The target is a YCII-related domain-containing protein from Actinomycetes.

Target sequence: MKHFVVTLEFTGTSMDQEVSAAQAAFAHRLYNKGALVLAGPFGDGEGGMAVLRCDSLEQAEKLYRDSPVIRSGHATFKVREWKVLLGEI

Starting minibinder sequence: MIEKFRQAAKRFLLVQIAAPDDDEKSDKAKAKVILIWMQATKEQQKEMLDVFKEEYKKAVKELGPKYSKENVEYMKRSGKGMYALLKNMRQ

Predicted structure:
């Protein structure tokens, strides 16, 4: 299993609380199933980050492409493999 | 508002234990709990955390004997994760 960092940037379109709640529910499901380690919004409110645990970059991209904020066009995302040198996850 | 949250939390826990593989039903139940939380005041949120813990304990006690150990463990993990998510959203 490898780790991947997903960064989300909001596109600037207005996002209601229902989309926000759906995104949190999506993240919770991935966390509950072991595919997501950490997730949360950036303090500046312009996006967010998640750490995924899966086998490949392609798998990580497929997982997050289904995210409510991505599917609705409220955010774009990038995925990069992250090799942990210090800390425990 | 508190009773609306209680019913959503109760439903959420039931879905986790009774239908752990139904992603659509699961996401819908989770989103309902989260949305009600987001619409509440900080004072209501303090009470909602206590209500969630109450409903969690009731679900373990009342639903737990009716389902497999695997399903009970899934509901427990899901409930603890939801509590943490809600608590951290207050920050």
């Amino acid at each position: 299993m490898k780790h991947f960092v997903v960064t989300l940037e909001f596109t600037g379109t207005s996002m209601d609380q229902e989309v926000s709640a759906a995104q949190a529910a999506f993240a919770h499901r991935l966390y509950n199933k072991g595919a997501l380690v950490l997730a949360g919004p950036f303090g500046d409110g312009e996006g967010g980050m998640a750490v995924l645990r899966c086998d490949s970059l392609e798998q990580a991209e497929k997982l997050y492409r289904d995210s409510p904020v991505i599917r609705s066009g409220h955010a774009t995302f990038k995925v990069r493999e992250w090799k942990v040198l210090l800390g425990e996850i | 508002m508190i009773e609306k949250f209680r019913q959503a939390a109760k439903r959420f826990l039931l879905v986790q234990i009774a239908a752990p593989d139904d992603d659509e039903k699961s996401d819908k139940a989770k989103a309902k709990v989260i949305l009600i939380w987001m619409q509440a005041t900080k004072e209501q949120q303090k009470e909602m955390l206590d209500v969630f813990k109450e409903e969690y304990k009731k679900a373990v006690k009342e639903l737990g004997p009716k389902y497999s150990k695997e399903n009970v463990e899934y509901m427990k993990r899901s409930g603890k994760g939801m509590y943490a998510l809600l608590k951290n959203m207050r920050q």

All structures and outcomes described here are model predictions, and none comes from an experiment.

The starting binder serves as the baseline, and the first design replaces its K46, a helix 3 residue with no steady target contact, to give K46E. The variant's predicted affinity is about the same as the baseline's. E46 makes no steady contact either, so the charge reversal probably lies too far from the target to matter. It is not kept.

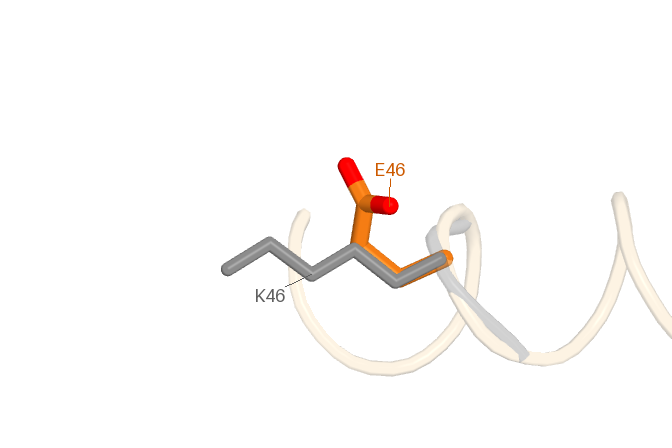
K46E, with no target residue near enough to draw; close-ups show the old side chain in gray, the new one in orange and target residues in blue. Here and below, any dashes link polar atoms that lie close in one sampled model; the text goes by what most predictions agree on, which may be fewer bonds.

D21N removes the charge from a binder loop residue that has no steady contact with the target. The model expects binding to hold. N21 only grazes the target's K33, apparently too lightly to help, and the baseline keeps D21.

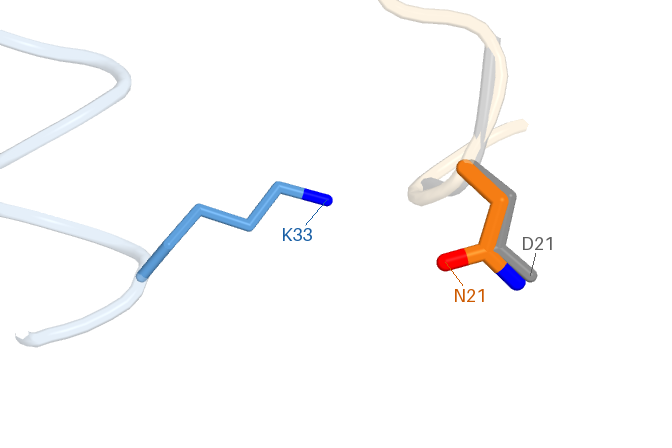
D21N beside the target's K33.

K30Y replaces a lysine in the binder's helix 2 that packs against the target's A25 and H28 and hydrogen-bonds to H28. Predicted binding drops sharply. Y30 lies against the target's A24, A25 and H28, but without the hydrogen bond. Binder A31 and S78 gain contacts, while binder I34 loses target A25, M38 loses target A21, and Y74 loses its hydrogen bond to target N32. The rigid ring may disturb how this baseline sits on the target, and K30 stays.

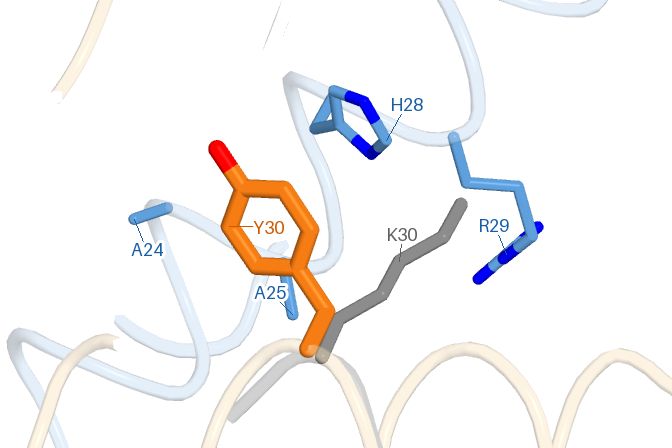
K30Y with the target's A24, A25, H28 and R29.

Y74F removes the hydroxyl from a tyrosine in the binder's helix 4 that packs on the target's N32 and hydrogen-bonds to it. This binder is predicted to bind about as strongly as the baseline. F74 preserves the packing, and binder S78 picks up a hydrogen bond to N32. The hydroxyl seems dispensable, perhaps because this neighbor compensates. The baseline is unchanged.

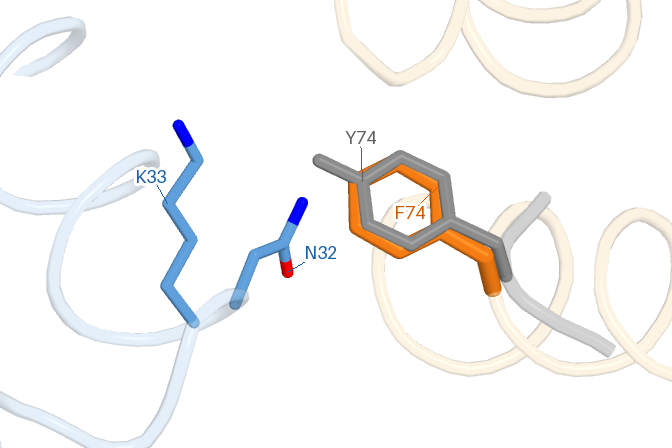
Y74F with the target's N32 and K33.

The next design combines F12Y and D23Q. Binder F12, in helix 1, rests on the target's H28, while D23, in helix 2, packs on the target's R29 and forms salt bridges with R29 and K33. The prediction is that the pair does little to binding. Y12 only brushes H28, and Q23 packs on R29 and hydrogen-bonds to it. A neutral hydrogen bond may stand in for the charge pairing, although the replacements could also offset each other. Neither is kept.

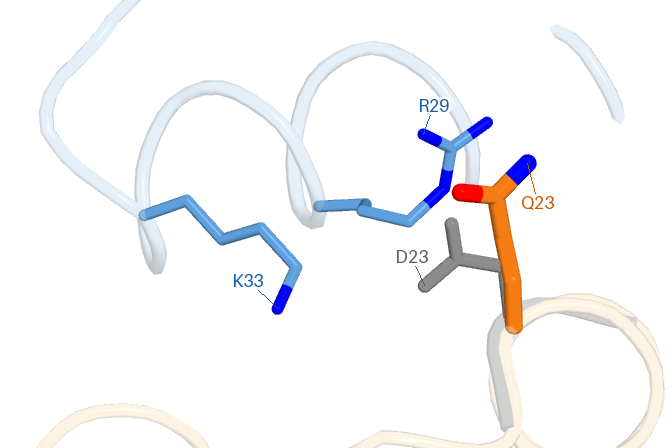
D23Q with the target's R29 and K33.

L35Y changes a helix 2 leucine that packs against the target's Q17 and E18. By prediction, the mutant should bind about as avidly as the baseline. Y35 covers the same residues, and binder Q39 gains a hydrogen bond to Q17. This polar patch appears to accommodate a ring without rewarding it, so L35 remains.

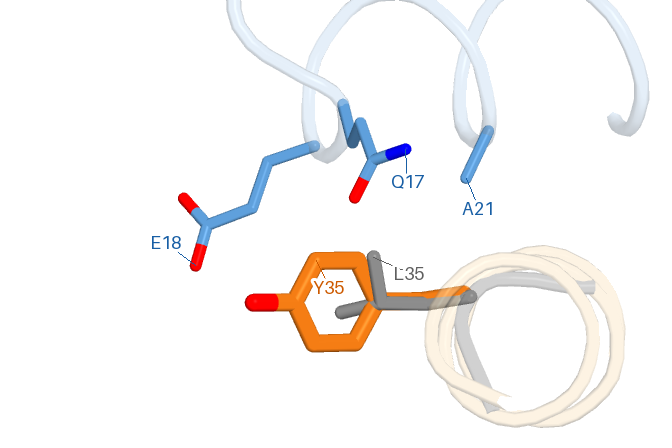
L35Y with the target's Q17, E18 and A21.

D23G and Y74Q together replace the aspartate paired with the target's R29 and K33 and the tyrosine resting on the target's N32. The variant's computed affinity is lower than the baseline's. Neither G23 nor Q74 holds a steady target contact. Glycine has no side chain to reach the basic residues, and glutamine lacks the ring's flat surface. Either loss could explain the decline, and the pair is discarded.

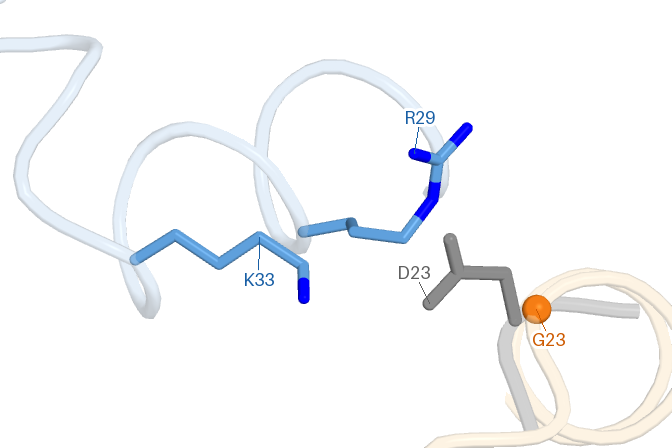
D23G with the target's R29 and K33.

D23S changes only the aspartate that forms salt bridges with the target's R29 and K33. The model expects binding to fall. S23 still packs on R29, but the salt bridges disappear. Hydrogen bonds to the target's N32 also rearrange, with binder Y74 losing its bond and S78 exchanging a backbone bond for another. Serine is uncharged and probably too short to hydrogen-bond to R29 as glutamine does. D23 stays.

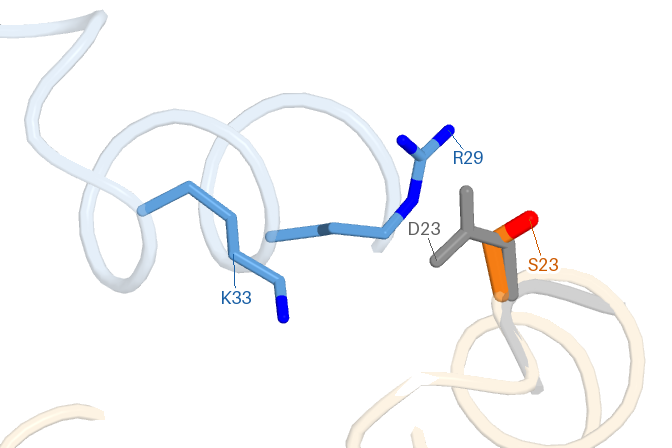
D23S with the target's R29 and K33.

Next come M38R and S78Y. Binder M38, in helix 2, packs on the target's Q17, S20 and A21, while S78, in helix 4, makes backbone hydrogen bonds with the target's H28 and N32. Predicted binding drops steeply. The model cannot place this binder on the target with confidence, so there are no reliable new contacts to interpret. A buried charge at 38 or a crowding ring at 78 is plausible, but neither is isolated. Both are left behind.

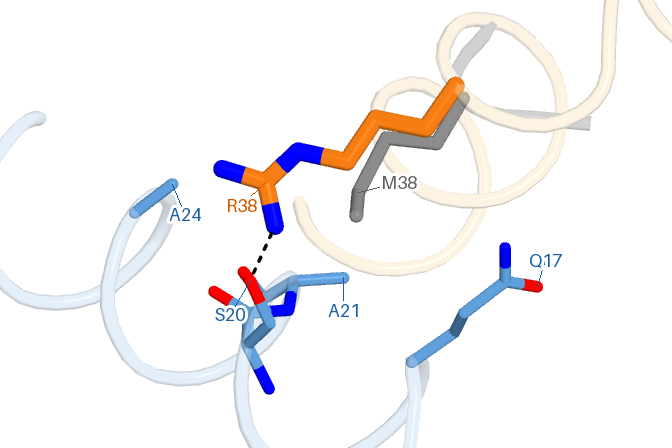
M38R with the target's Q17, S20, A21 and A24.

M82A shortens a helix 4 methionine that packs on the target's H28 and makes a backbone hydrogen bond with it. This binder is predicted to bind more strongly than the baseline. A82 keeps the backbone bond and gives up the packing. The target's K33 trades its salt bridge with binder D23 for one with D21, and gains a backbone hydrogen bond from binder P20 and packing from Y74. Binder K30 and Y74 lose their hydrogen bonds to target H28 and N32, respectively. Removing methionine may let the binder settle differently, bringing its loop to K33. This design becomes the baseline.

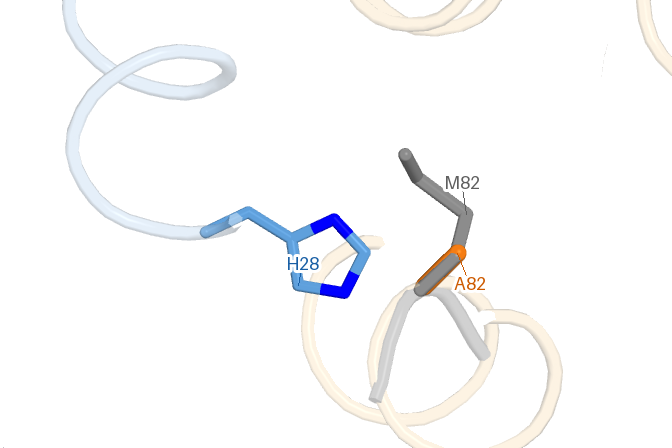
M82A beside the target's H28.

K30Y is now made on the M82A baseline, where binder K30 packs on the target's A25 and H28 without hydrogen-bonding to H28. The prediction is essentially no change in binding. Y30 retains that packing, and binder Y74, R77 and S78 gain hydrogen bonds to the target's N32. The earlier penalty may be absent because the lysine has no hydrogen bond left to lose, or because A82 leaves more room. A replacement's effect can depend on its background. This one is not kept.

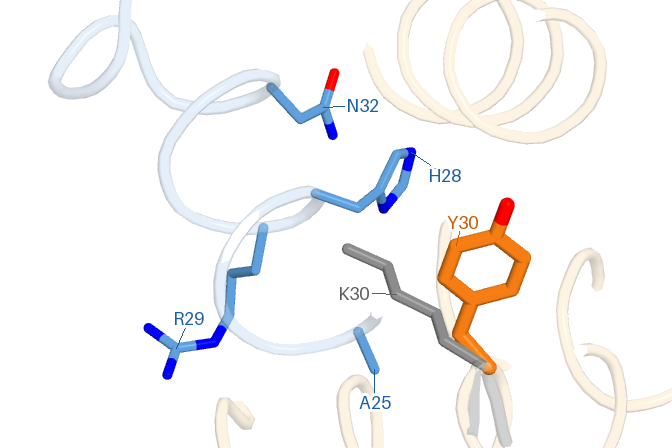
K30Y with the target's A25, H28, R29 and N32.

Y74R replaces the binder tyrosine that now packs on the target's N32 and K33. In the model, this mutant should bind less avidly than the baseline. R74 finds no steady contact, and K33 leaves binder P20 and D21 to pair with D23 again. Losing the ring and placing a positive charge near a lysine are both likely costs. Y74 stays.

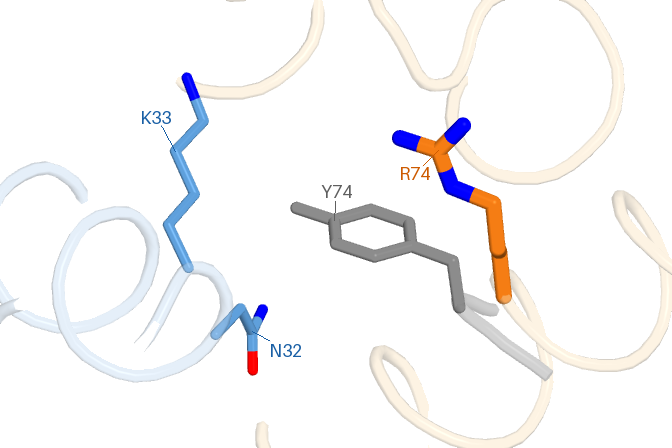
Y74R with the target's N32 and K33.

Another design pairs I34M with R77N. Binder I34, in helix 2, covers the target's A21, A24 and A25, and R77, in helix 4, hydrogen-bonds to the backbone of the target's N32. Predicted affinity is lower than the baseline's. M34 no longer reaches A25, and N77 has no steady contact. Binder M38 also loses target Q17, and Y74 loses target K33. Flexible methionine may fit the alanine patch less snugly, or asparagine may be too short. The pair is dropped.

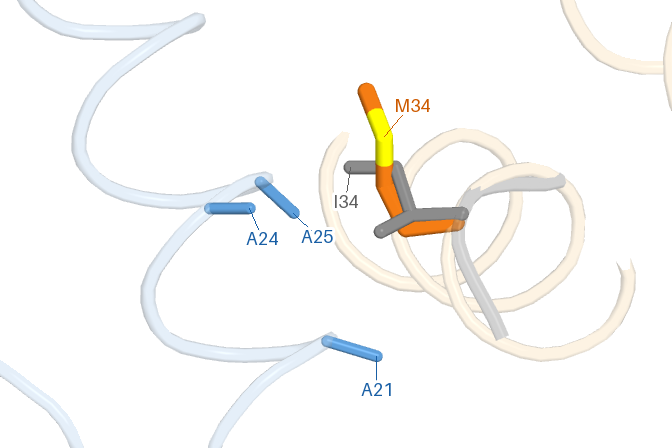
I34M with the target's A21, A24 and A25.

I34F and M38N alter neighboring turns of the binder's helix 2, where I34 covers the target's A21, A24 and A25, and M38 covers Q17, S20 and A21. The model expects binding to fall. F34 touches the same alanines, while N38 keeps only Q17, through packing and a backbone hydrogen bond. Binder R77 gains target Y31 and D23 switches its salt bridge from target R29 to K33, which loses binder D21 and Y74. The larger ring may shift the helix, though N38 could share the responsibility. Neither is kept.

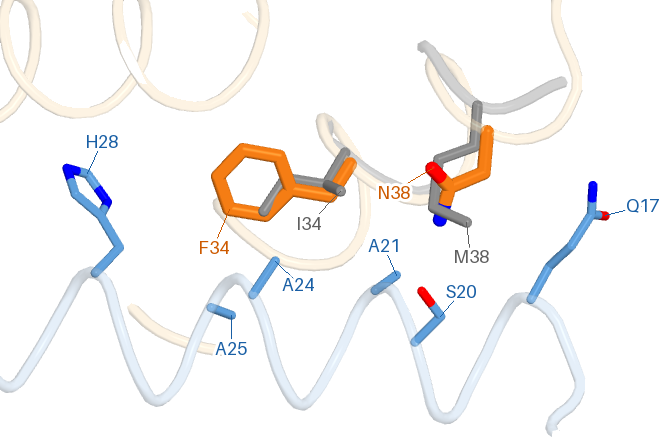
I34F and M38N with the target's Q17, S20, A21, A24, A25 and H28.

K30G and G81S remove a side chain from helix 2 and add one to helix 4. Binder K30 packs on the target's A25 and H28, whereas G81 only grazes H28. Predicted binding rises. G30 just brushes A25, but S81 hydrogen-bonds to the target's H28 and N32 and packs on its Y31. Binder A82 and L85 now pack on H28, while S78 loses a hydrogen bond to N32. Removing lysine may open space for helix 4 while serine supplies a well-placed hydroxyl, but neither replacement is tested alone. Both enter the baseline.

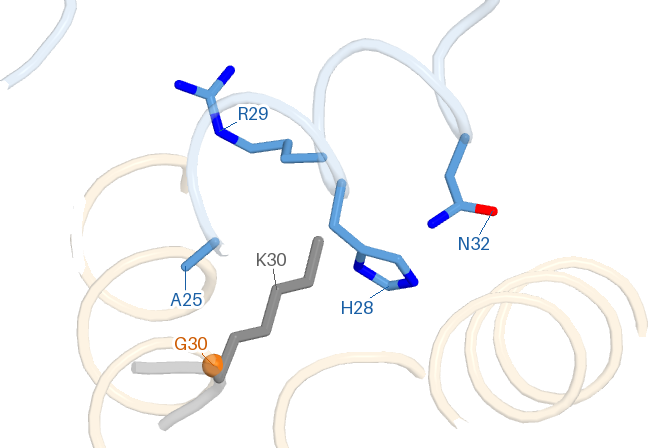
K30G with the target's A25, H28, R29 and N32.

M38S shrinks the binder methionine that lies across the target's Q17, S20 and A21. This binder is predicted to bind about as strongly as the baseline. S38 gives up the packing and makes a backbone hydrogen bond with Q17. The methionine's packing therefore seems replaceable on this background, but with no clear gain, M38 remains.

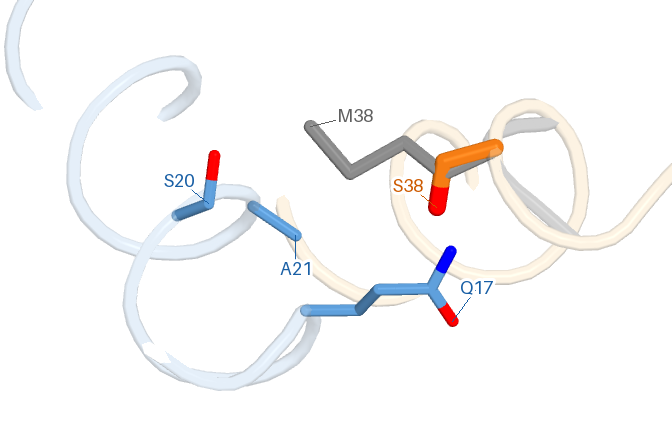
M38S with the target's Q17, S20 and A21.

Y74F and A82F place phenylalanines in the binder's helix 4. Y74 packs on the target's N32 and K33, and A82 meets the target's H28 through packing and a backbone hydrogen bond. The prediction is little change in binding. F74 touches its partners only lightly, while F82 preserves the H28 contacts and binder F12 loses them. Target K33 switches from binder D21 to D23, and binder S78 regains a hydrogen bond to N32. F82 may take over F12's packing, suggesting that bulk at 82 is not always harmful. The baseline is unchanged.

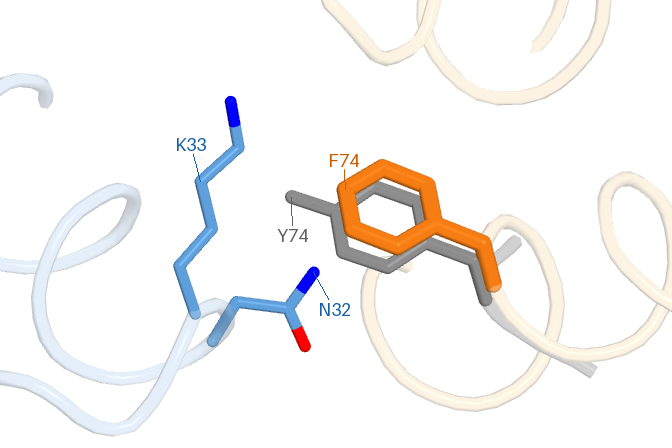
Y74F with the target's N32 and K33.

The best design overall carries K30G, G81S and M82A. Its predicted binding is far stronger than the starting binder's, and its interface is modelled with confidence.

Final sequence: MIEKFRQAAKRFLLVQIAAPDDDEKSDKAGAKVILIWMQATKEQQKEMLDVFKEEYKKAVKELGPKYSKENVEYMKRSGKSAYALLKNMRQ

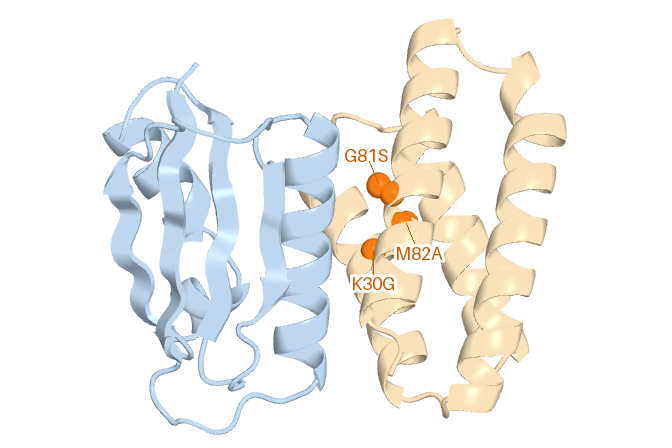
The final complex, with the target in pale blue, the binder in pale orange and the side chains that differ from the start as orange spheres.

On this helical face of the target, the predictions favor a close fit around H28 and N32. Binder S81 hydrogen-bonds to these residues, S78 and A82 make backbone hydrogen bonds with H28, and F12, A82 and L85 pack against it. The favored combination is glycine at 30, serine at 81 and alanine at 82, though the first two are supported only as a pair. Position 74 appears to need an aromatic ring near the target's N32 and K33, with the hydroxyl optional.

The target's basic R29 and K33 are best met by acidic side chains, supplied by binder D23 and D27 for R29 and by D21 for K33. Glutamine may also serve at 23. The target's A21, A24 and A25 suit a compact hydrophobic residue such as binder I34, while positions 35 and 38, near the target's Q17, allow more variety.

The predictions argue against serine at 23, arginine at 74, and tyrosine at 30 in the starting background. They also disfavor D23G with Y74Q, I34M with R77N, I34F with M38N, and especially M38R with S78Y, without showing which member of each pair is responsible.